Designing a minibinder against a DUF2283 domain-containing protein

The target is a DUF2283 domain-containing protein from Thermococcaceae, and the sequence used may cover just one domain. The site lies across several strands and nearby loops, where hydrophobic side chains mingle with charged ones.

Target sequence: MERSVRGIQPIDYDPVGDSLFVSVPNRKYEYSIMVGDDLILDFGRIPPGEKQTIVGFELLNASEKFGIDRHLLKNIRRLHAEITIDEKTVKLKLSLVISHRRKERERSKVLEVANLGVPPMVSSINI

Starting binder, a helical miniprotein of 66 residues: MTREERAAVLKQAALHELYDARQHGDDPLDRLALRQLLKTVSTEPEVVAVQLVEVVARRRAERAAQ

This is the structural model for those sequences.
């Protein structure tokens, strides 16, 4: 890459740490919560909305979870995430569209973990 | 403040620093170090407190050099 600045893209896969970072454009970040061992949810606001919502997340051990090589995760073209939090569970339904050899392929994963205190909500992220 | 409360404060500080590191595109090794601190904060909060300061200082020095 011609630039040394990283992490400002809405979809940012870090192959060193095998982490997938996703952020909503134009968000105002407030705080994060770690959910289980492998998911960090970011909370904030998306102007002009004033209601607190999920504005991003980080998924750890992403290549292991999807069962694909790290180099393929560097080529995510589009991403859809549905995050459902009820009293007992946090559920992330994550779909990736990955470009490989000039073809697009879709991979999906559902992650469920116990909810230990995050207020119930439903949120979606499309990038 | 109890040990659990101190660990919770440090965990929140580490999560904020990890988000900041991700937003600024900091060195992947520093981001990995922050994630490791999150895994150990409940069992070794005193160690994490020292190491968090060191990681933050390193990241800020790296940004100033850009």
């Amino acid at each position: 890459m011609e630039r040394s600045v990283r992490g400002i893209q809405p979809i940012d896969y870090d192959p060193v740490g095998d982490s997938l970072f996703v952020s909503v454009p134009n968000r105002k970040y407030e705080y994060s919560i770690m959910v289980g061992d492998d998911l960090i949810l970011d909370f904030g606001r998306i102007p002009p909305g004033e209601k607190q919502t999920i504005v991003g997340f980080e998924l750890l051990n992403a290549s292991e979870k999807f069962g694909i090589d790290r180099h393929l995760l560097k080529n995510i073209r589009r991403l859809h995430a549905e995050i459902t939090i009820d009293e007992k569970t946090v559920k992330l339904k994550l779909s990736l569209v990955i470009s490989h050899r000039r073809k697009e392929r879709e991979r999906s994963k559902v992650l469920e973990v116990a909810n230990l205190g995050v207020p119930p909500m439903v949120s979606s992220i499309n990038i | 403040m109890t040990r659990e409360e101190r660990a919770a404060v440090l965990k929140q500080a580490a999560l904020h620093e990890l988000y900041d590191a991700r937003q600024h595109g900091d060195d992947p090794l520093d981001r990995l170090a922050l994630r490791q601190l999150l895994k150990t904060v409940s069992t070794e909060p005193e160690v994490v407190a020292v190491q968090l300061v060191e990681v933050v200082a390193r990241r800020r020095a790296e940004r100033a050099a850009q």

Every structure and binding effect here is computed, and none is measured. All mutations are in the binder, and each mutant is compared with the parent sequence, meaning the best design so far.

1. What is the effect on binding of glutamine 12 to leucine with glycine 25 to aspartate? Prediction: strongly unfavourable. In the parent, Gln12 on the first helix grazes the target's Ser32, and Gly25 in a loop lies near its Arg6 and Gly7. The mutant cannot be placed reliably on the target. The loop may need glycine's flexibility, or position 12 a polar group, but the two effects cannot be separated.

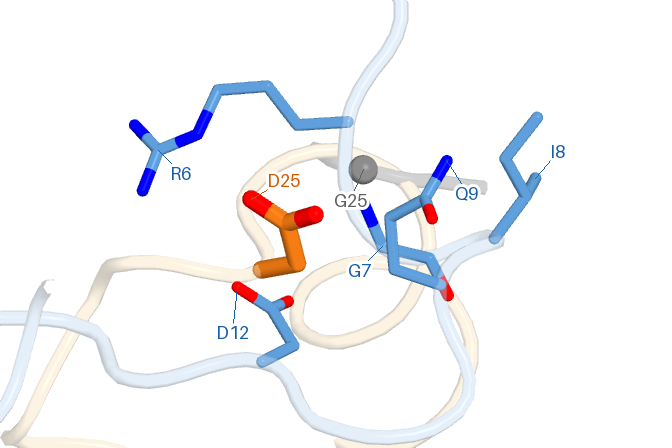
Glycine 25 to aspartate, overlaid on the parent's pose near target Arg6 and Gly7, with the old side chain gray, the new one orange and target residues blue. Throughout, dashed lines are the polar contacts of just the one model drawn; the text follows the consensus of the predictions, so the two can differ.

2. Is binding worse or better with arginine 35 to phenylalanine? Prediction: worse. Arg35, on the second helix, forms salt bridges with the target's Asp14 and Glu58, hydrogen-bonds to its Ser19 and rests against its Leu60. Phenylalanine keeps Leu60 and reaches the target's Ile40, but the ring apparently fits too poorly to repay the lost polar bonds.

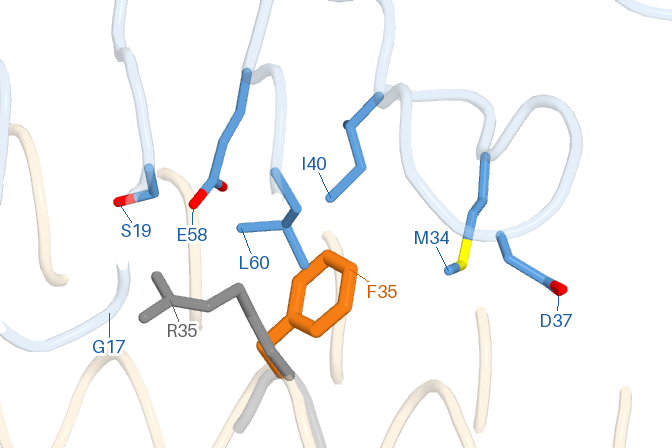
Arginine 35 to phenylalanine, with target Ser19, Ile40, Glu58 and Leu60.

3. Suppose only mutants that improve binding are worth making. Does glutamine 23 to methionine qualify? Prediction: it qualifies; binding goes up. Gln23, on the first helix, hydrogen-bonds to the target's Arg27. Methionine instead lies against that arginine and the target's Ile8 and Phe21, suggesting that a flexible, nonpolar chain suits this patch. The mutant becomes the parent sequence.

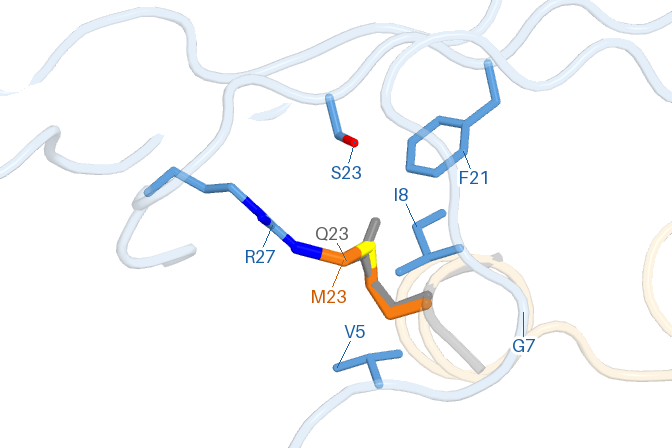
Glutamine 23 to methionine, with target Ile8, Phe21 and Arg27.

4. Characterise the effect of methionine 23 to phenylalanine. Prediction: binding suffers badly. The ring retains the target's Ile8 but loses its Phe21 and Arg27. The binder's Arg22 also trades a salt bridge to target Asp42 for one to Asp12, and the binder's Gln12 gains a hydrogen bond to the backbone of target Ser32. A rigid ring probably cannot follow the surface as methionine does.

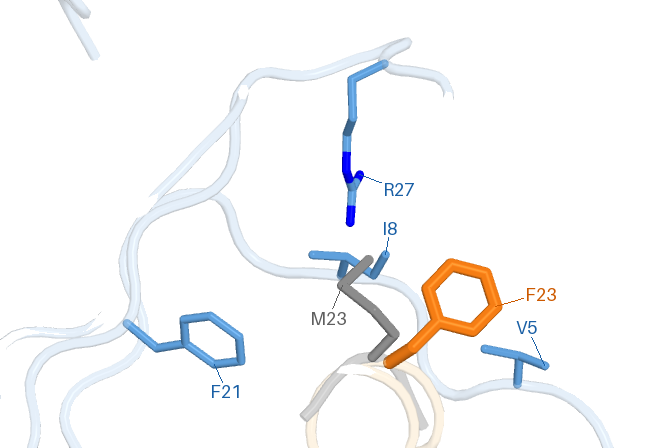
Methionine 23 to phenylalanine, with target Ile8, Phe21 and Arg27.

5. Is binding worse or better with leucine 15 to methionine? Prediction: much worse. Leu15, on the first helix, sits against the target's Ser32 and Ile40. Methionine keeps Ser32 but meets Ile33 in place of Ile40. Both side chains are hydrophobic, so leucine's branched shape and its fit against Ile40 are probably what count.

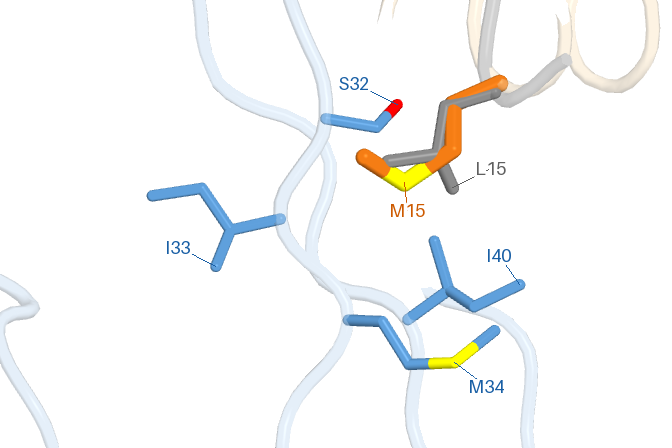
Leucine 15 to methionine, with target Ser32, Ile33 and Ile40.

6. Does proline 28 to valine with leucine 32 to alanine qualify as an improvement? Prediction: it doesn't; binding goes down. On the second helix, Pro28 meets the target's Val16, while Leu32 brushes its Val16 and Gly17. Valine keeps Val16 and adds target Asp14, but alanine has no lasting contact. Losing either proline's rigidity or leucine's bulk could be responsible.

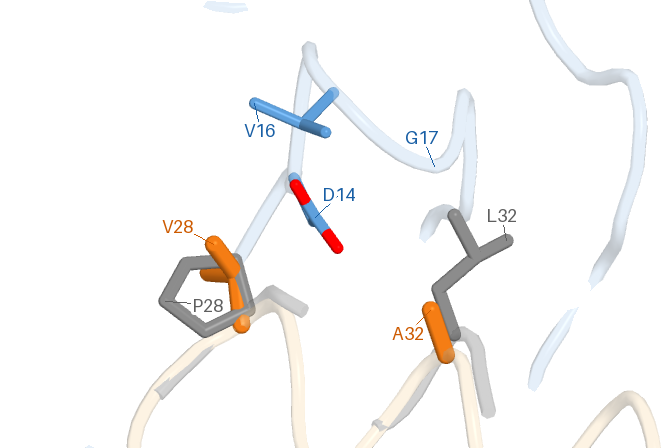
Proline 28 to valine and leucine 32 to alanine, with target Asp14, Val16 and Gly17.

7. What is the effect of arginine 35 to isoleucine with glutamate 62 to lysine? Prediction: favourable; binding improves. Isoleucine gives up arginine's polar bonds and keeps only the target's Leu60, a natural partner for a compact hydrophobic group. The binder's Arg31 and Lys39 gain salt bridges to target Asp14 and Asp38, respectively. Position 62, on the third helix, stays clear of the target, though its added positive charge might suit the acidic site. Neither mutation can be credited alone, and both enter the parent sequence.

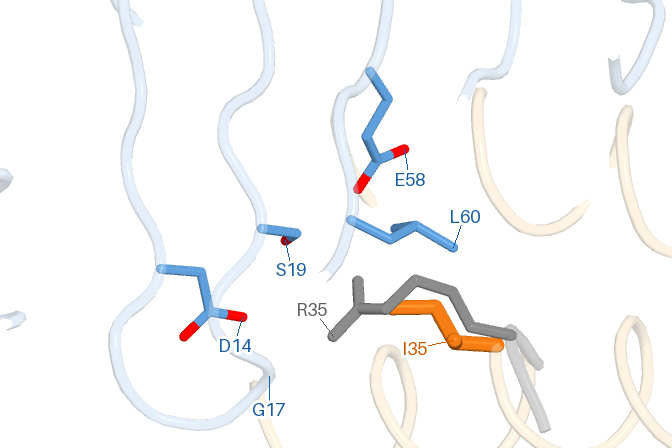
Arginine 35 to isoleucine, with target Asp14, Ser19, Glu58 and Leu60.

8. Is binding worse or better with leucine 18 to valine and proline 28 to arginine? Prediction: worse. Position 18, on the first helix, skims the target's Ile40 and Glu58 before and after. Arg28 keeps target Val16 and forms a salt bridge to Asp14, and the binder's Leu32 settles against target Gly17. However, the binder's Arg31 and Lys39 lose their salt bridges. Arg28 may simply displace Arg31 from the target's Asp14, although the valine could also contribute.

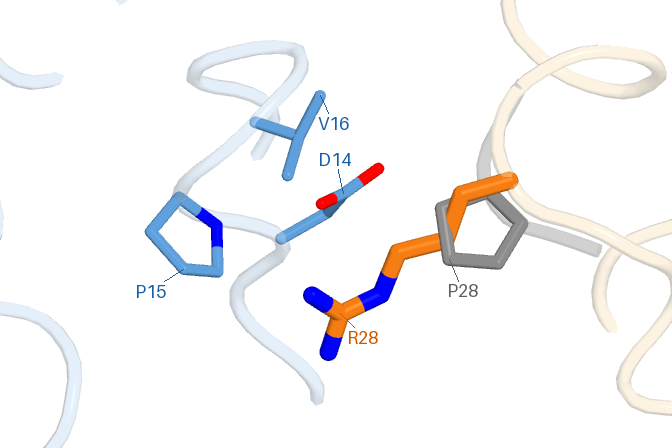
Proline 28 to arginine, with target Asp14, Pro15 and Val16.

9. If the aim is tighter binding, does methionine 23 to threonine with arginine 63 to phenylalanine qualify? Prediction: it doesn't; binding goes down. Met23 now covers the target's Val5, Phe21 and Arg27, whereas the shorter threonine reaches Ile8 and Phe21. Phe63, on the third helix, makes a new contact with target Arg3, which also pairs with the binder's Asp20, touches its His24 and comes near its like-charged Arg59. These additions seem not to offset the changed fit at 23 and the loss of the binder's Lys39 salt bridge.

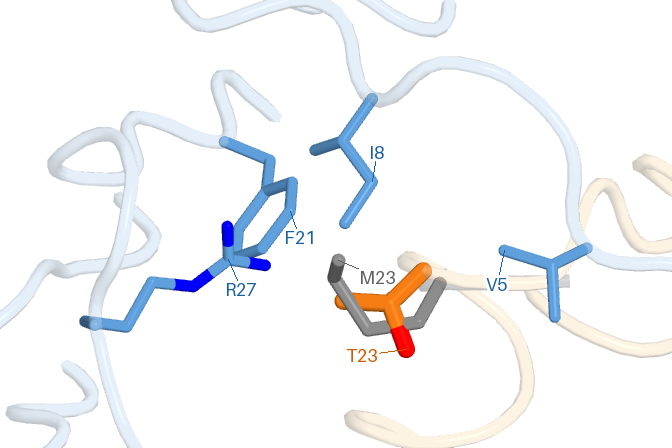
Methionine 23 to threonine, with target Val5, Ile8, Phe21 and Arg27.

10. Characterise the effect of arginine 22 to methionine with arginine 63 to lysine. Prediction: strongly unfavourable. In this parent, Arg22 on the first helix forms salt bridges with the target's Asp14 and Glu58, hydrogen-bonds to its Ser19 and leans on its Phe21. The mutant has no dependable binding mode. Arg63 has no lasting target contact, so removing the charge at 22 is the likelier cause.

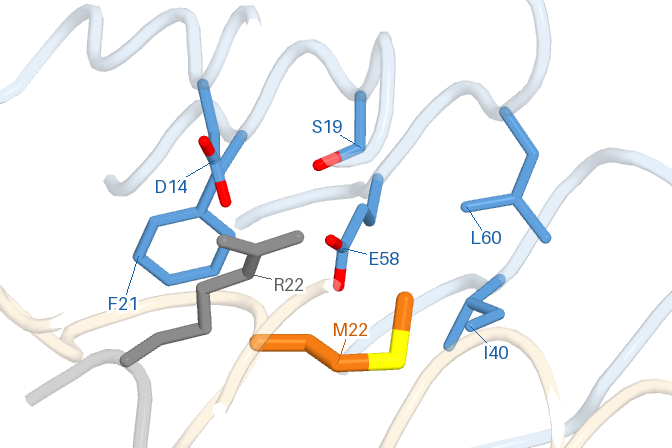
Arginine 22 to methionine, overlaid on the parent's pose, with target Asp14, Ser19, Phe21 and Glu58.

11. Is binding worse or better with lysine 11 to tyrosine and arginine 63 to lysine? Prediction: much worse. Tyrosine, like Lys11 on the first helix, lies against the target's Met34, and position 63 stays off the target. The binder's Lys39 loses its salt bridge to target Asp38, but the contacts hardly explain so large a drop.

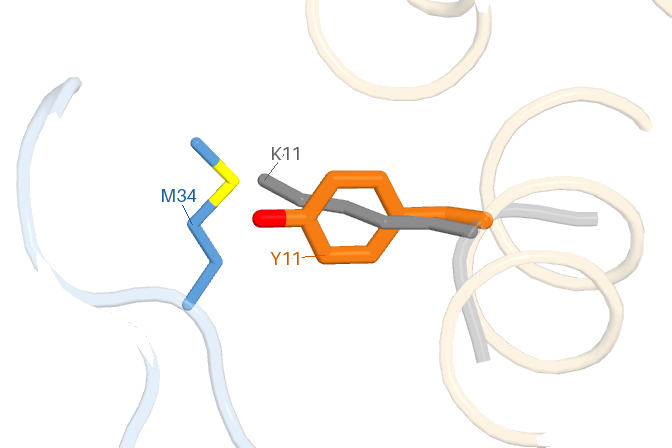
Lysine 11 to tyrosine, with target Met34.

12. Would tyrosine 19 to isoleucine earn a place among mutants that improve binding? Prediction: no; binding falls sharply. Tyr19, on the first helix, fits against the target's Phe21, Tyr29 and Asp42 and hydrogen-bonds to its Arg27. Isoleucine manages only target Tyr29 and Ser32. The binder's Met23 shifts from target Phe21 to Tyr29, and its Lys39 loses the salt bridge. The position seems to need tyrosine's broad ring and hydrogen bond.

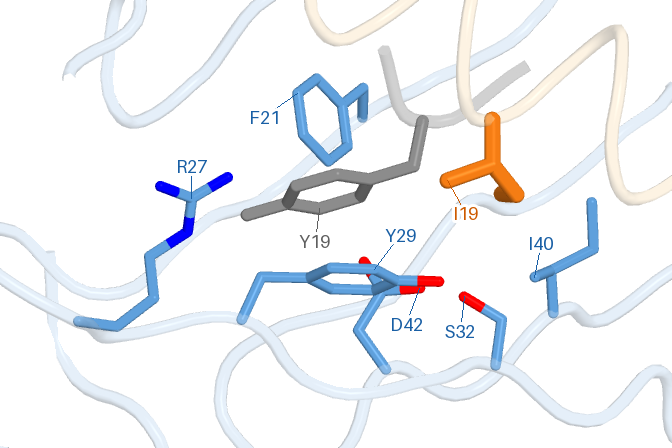
Tyrosine 19 to isoleucine, with target Phe21, Arg27, Tyr29, Ser32 and Asp42.

13. What is the effect of leucine 18 to lysine with tyrosine 19 to aspartate? Prediction: binding suffers badly. No reliable complex emerges. Aspartate removes the ring and would put negative charge near the target's Asp42, while lysine would put a charge near its hydrophobic Ile40. Losing Tyr19 could suffice, judging by the previous mutant, but both may contribute.

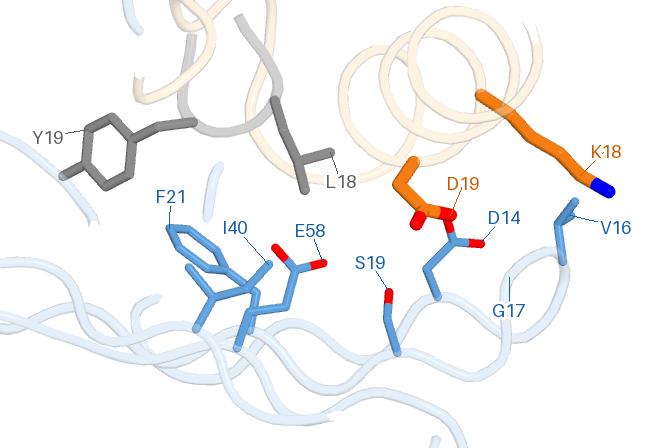
Tyrosine 19 to aspartate and leucine 18 to lysine, overlaid on the parent's pose, with target Phe21, Ile40 and Glu58.

14. Is binding worse or better with histidine 24 to asparagine? Prediction: neither; it is about the same. His24, at the end of the first helix, touches the target's Val5, while asparagine has no persistent partner. This contact appears dispensable, and the parent keeps histidine.

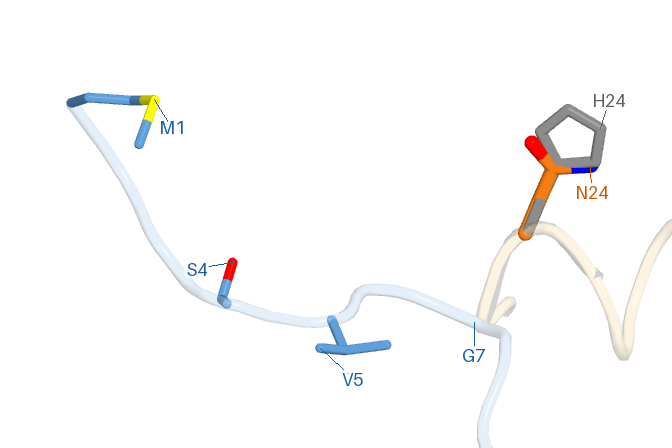
Histidine 24 to asparagine, with target Ser4, Val5 and Gly7.

15. Does leucine 18 to serine with proline 28 to glutamate qualify as a gain in binding? Prediction: it doesn't; binding drops steeply. The mutant's position on the target is uncertain. Leu18 only skims target Ile40 and Glu58, but may support the binder's own fold. Glutamate would replace proline's contact with target Val16 and could repel nearby Asp14. Either explanation is plausible.

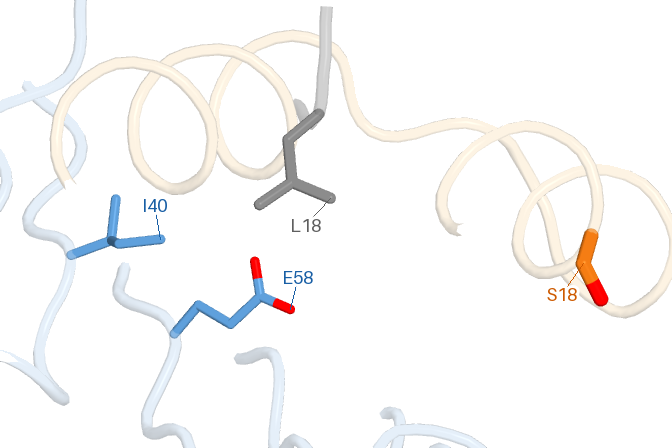
Leucine 18 to serine, overlaid on the parent's pose, with target Ile40 and Glu58.

16. Characterise the effect of histidine 16 to aspartate with lysine 39 to isoleucine. Prediction: strongly unfavourable. Position 16, on the first helix, grazes the target's Tyr29 either way. On the second helix, isoleucine loses lysine's salt bridge to target Asp38 and finds no other partner. Both mutations also make the binder more negative, which probably suits this acidic site poorly.

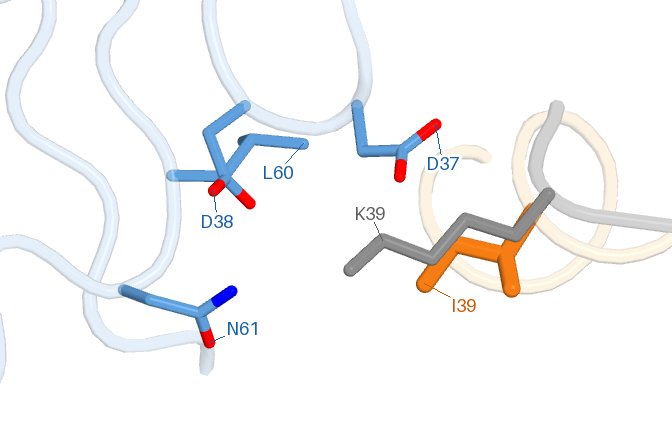
Lysine 39 to isoleucine, with target Asp37, Asp38 and Asn61.

17. Is binding worse or better with arginine 22 to glycine? Prediction: much worse. The model finds no convincing placement. Glycine removes the side chain that engages the target's Asp14, Ser19, Phe21 and Glu58, and may loosen the helix too. As a lone mutation, it supports the inference that Arg22 anchors the interface.

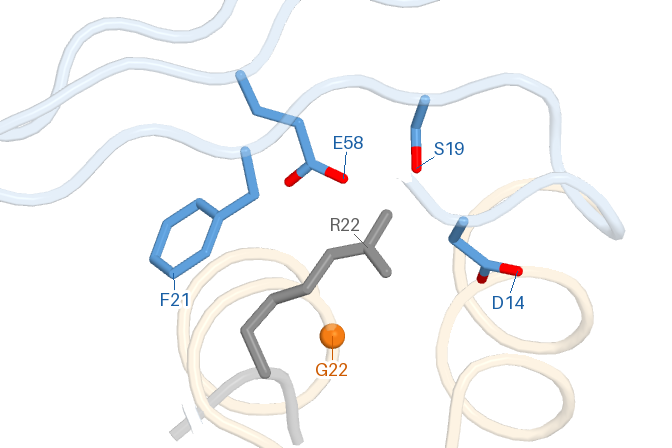
Arginine 22 to glycine, overlaid on the parent's pose, with target Asp14, Ser19, Phe21 and Glu58.

18. With only improved binders worth making, does isoleucine 35 to tyrosine qualify? Prediction: it doesn't; binding goes down. Tyrosine keeps the target's Leu60, adds its Met34 and hydrogen-bonds to the backbone of its Asp37, but the binder's Lys39 loses target Asp38. As with phenylalanine here, an aromatic ring seems an awkward fit despite reaching new partners.

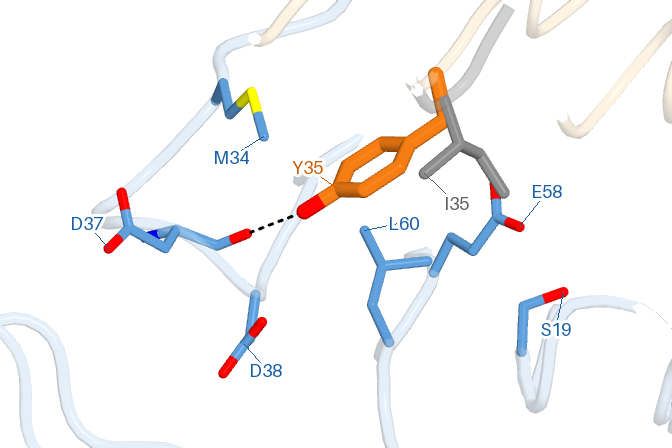
Isoleucine 35 to tyrosine, with target Met34, Asp37, Asp38 and Leu60.

19. What is the effect of tyrosine 19 to lysine with histidine 24 to asparagine? Prediction: binding suffers badly. Lysine keeps the target's Tyr29 and forms a salt bridge to its Asp42, but loses Phe21 and sits near the like-charged Arg27. The binder's Met23 slips from target Phe21 and Arg27 to Tyr29, and its Lys39 exchanges target Asp38 for a hydrogen bond to Asn61. Asn24 again loses target Val5, but that mutation is about neutral alone, which points to Lys19 as the cause.

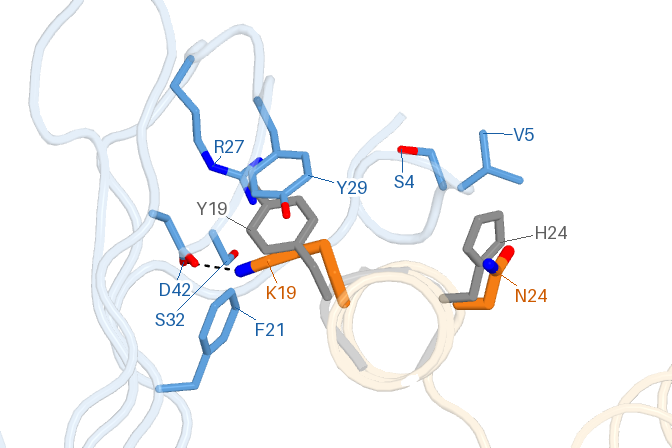
Tyrosine 19 to lysine and histidine 24 to asparagine, with target Val5, Phe21, Arg27, Tyr29 and Asp42.

The best design overall is mutant 7, carrying glutamine 23 to methionine, arginine 35 to isoleucine and glutamate 62 to lysine. Its interface is modelled with confidence, and it is predicted to bind far better than the starting binder.

Final sequence: MTREERAAVLKQAALHELYDARMHGDDPLDRLALIQLLKTVSTEPEVVAVQLVEVVARRRAKRAAQ

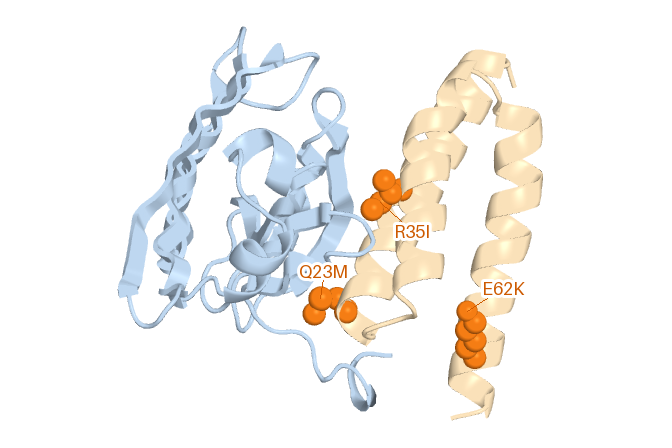
The whole final complex, with the target pale blue, the binder pale orange and side chains that differ from the start as orange spheres.

The predictions favour an interface carried by the binder's first helix. It needs a branched leucine at 15 against the target's Ile40, tyrosine at 19 among its Phe21, Arg27, Tyr29 and Asp42, arginine at 22 for its Asp14 and Glu58, and a flexible methionine at 23 over its Val5, Phe21 and Arg27. On the second helix, they favour a compact isoleucine at 35 against target Leu60, with positive side chains at 31 and 39 for target Asp14 and Asp38. Ile35 and the outlying Lys62 are supported only as a pair, while position 24 tolerates asparagine.

The predictions argue against aromatic rings at 23 or 35, methionine at 15, and giving up Tyr19 or Arg22. Replacing Leu18 or Pro28 and adding acidic residues near the site also look risky, although that evidence comes only from double mutants.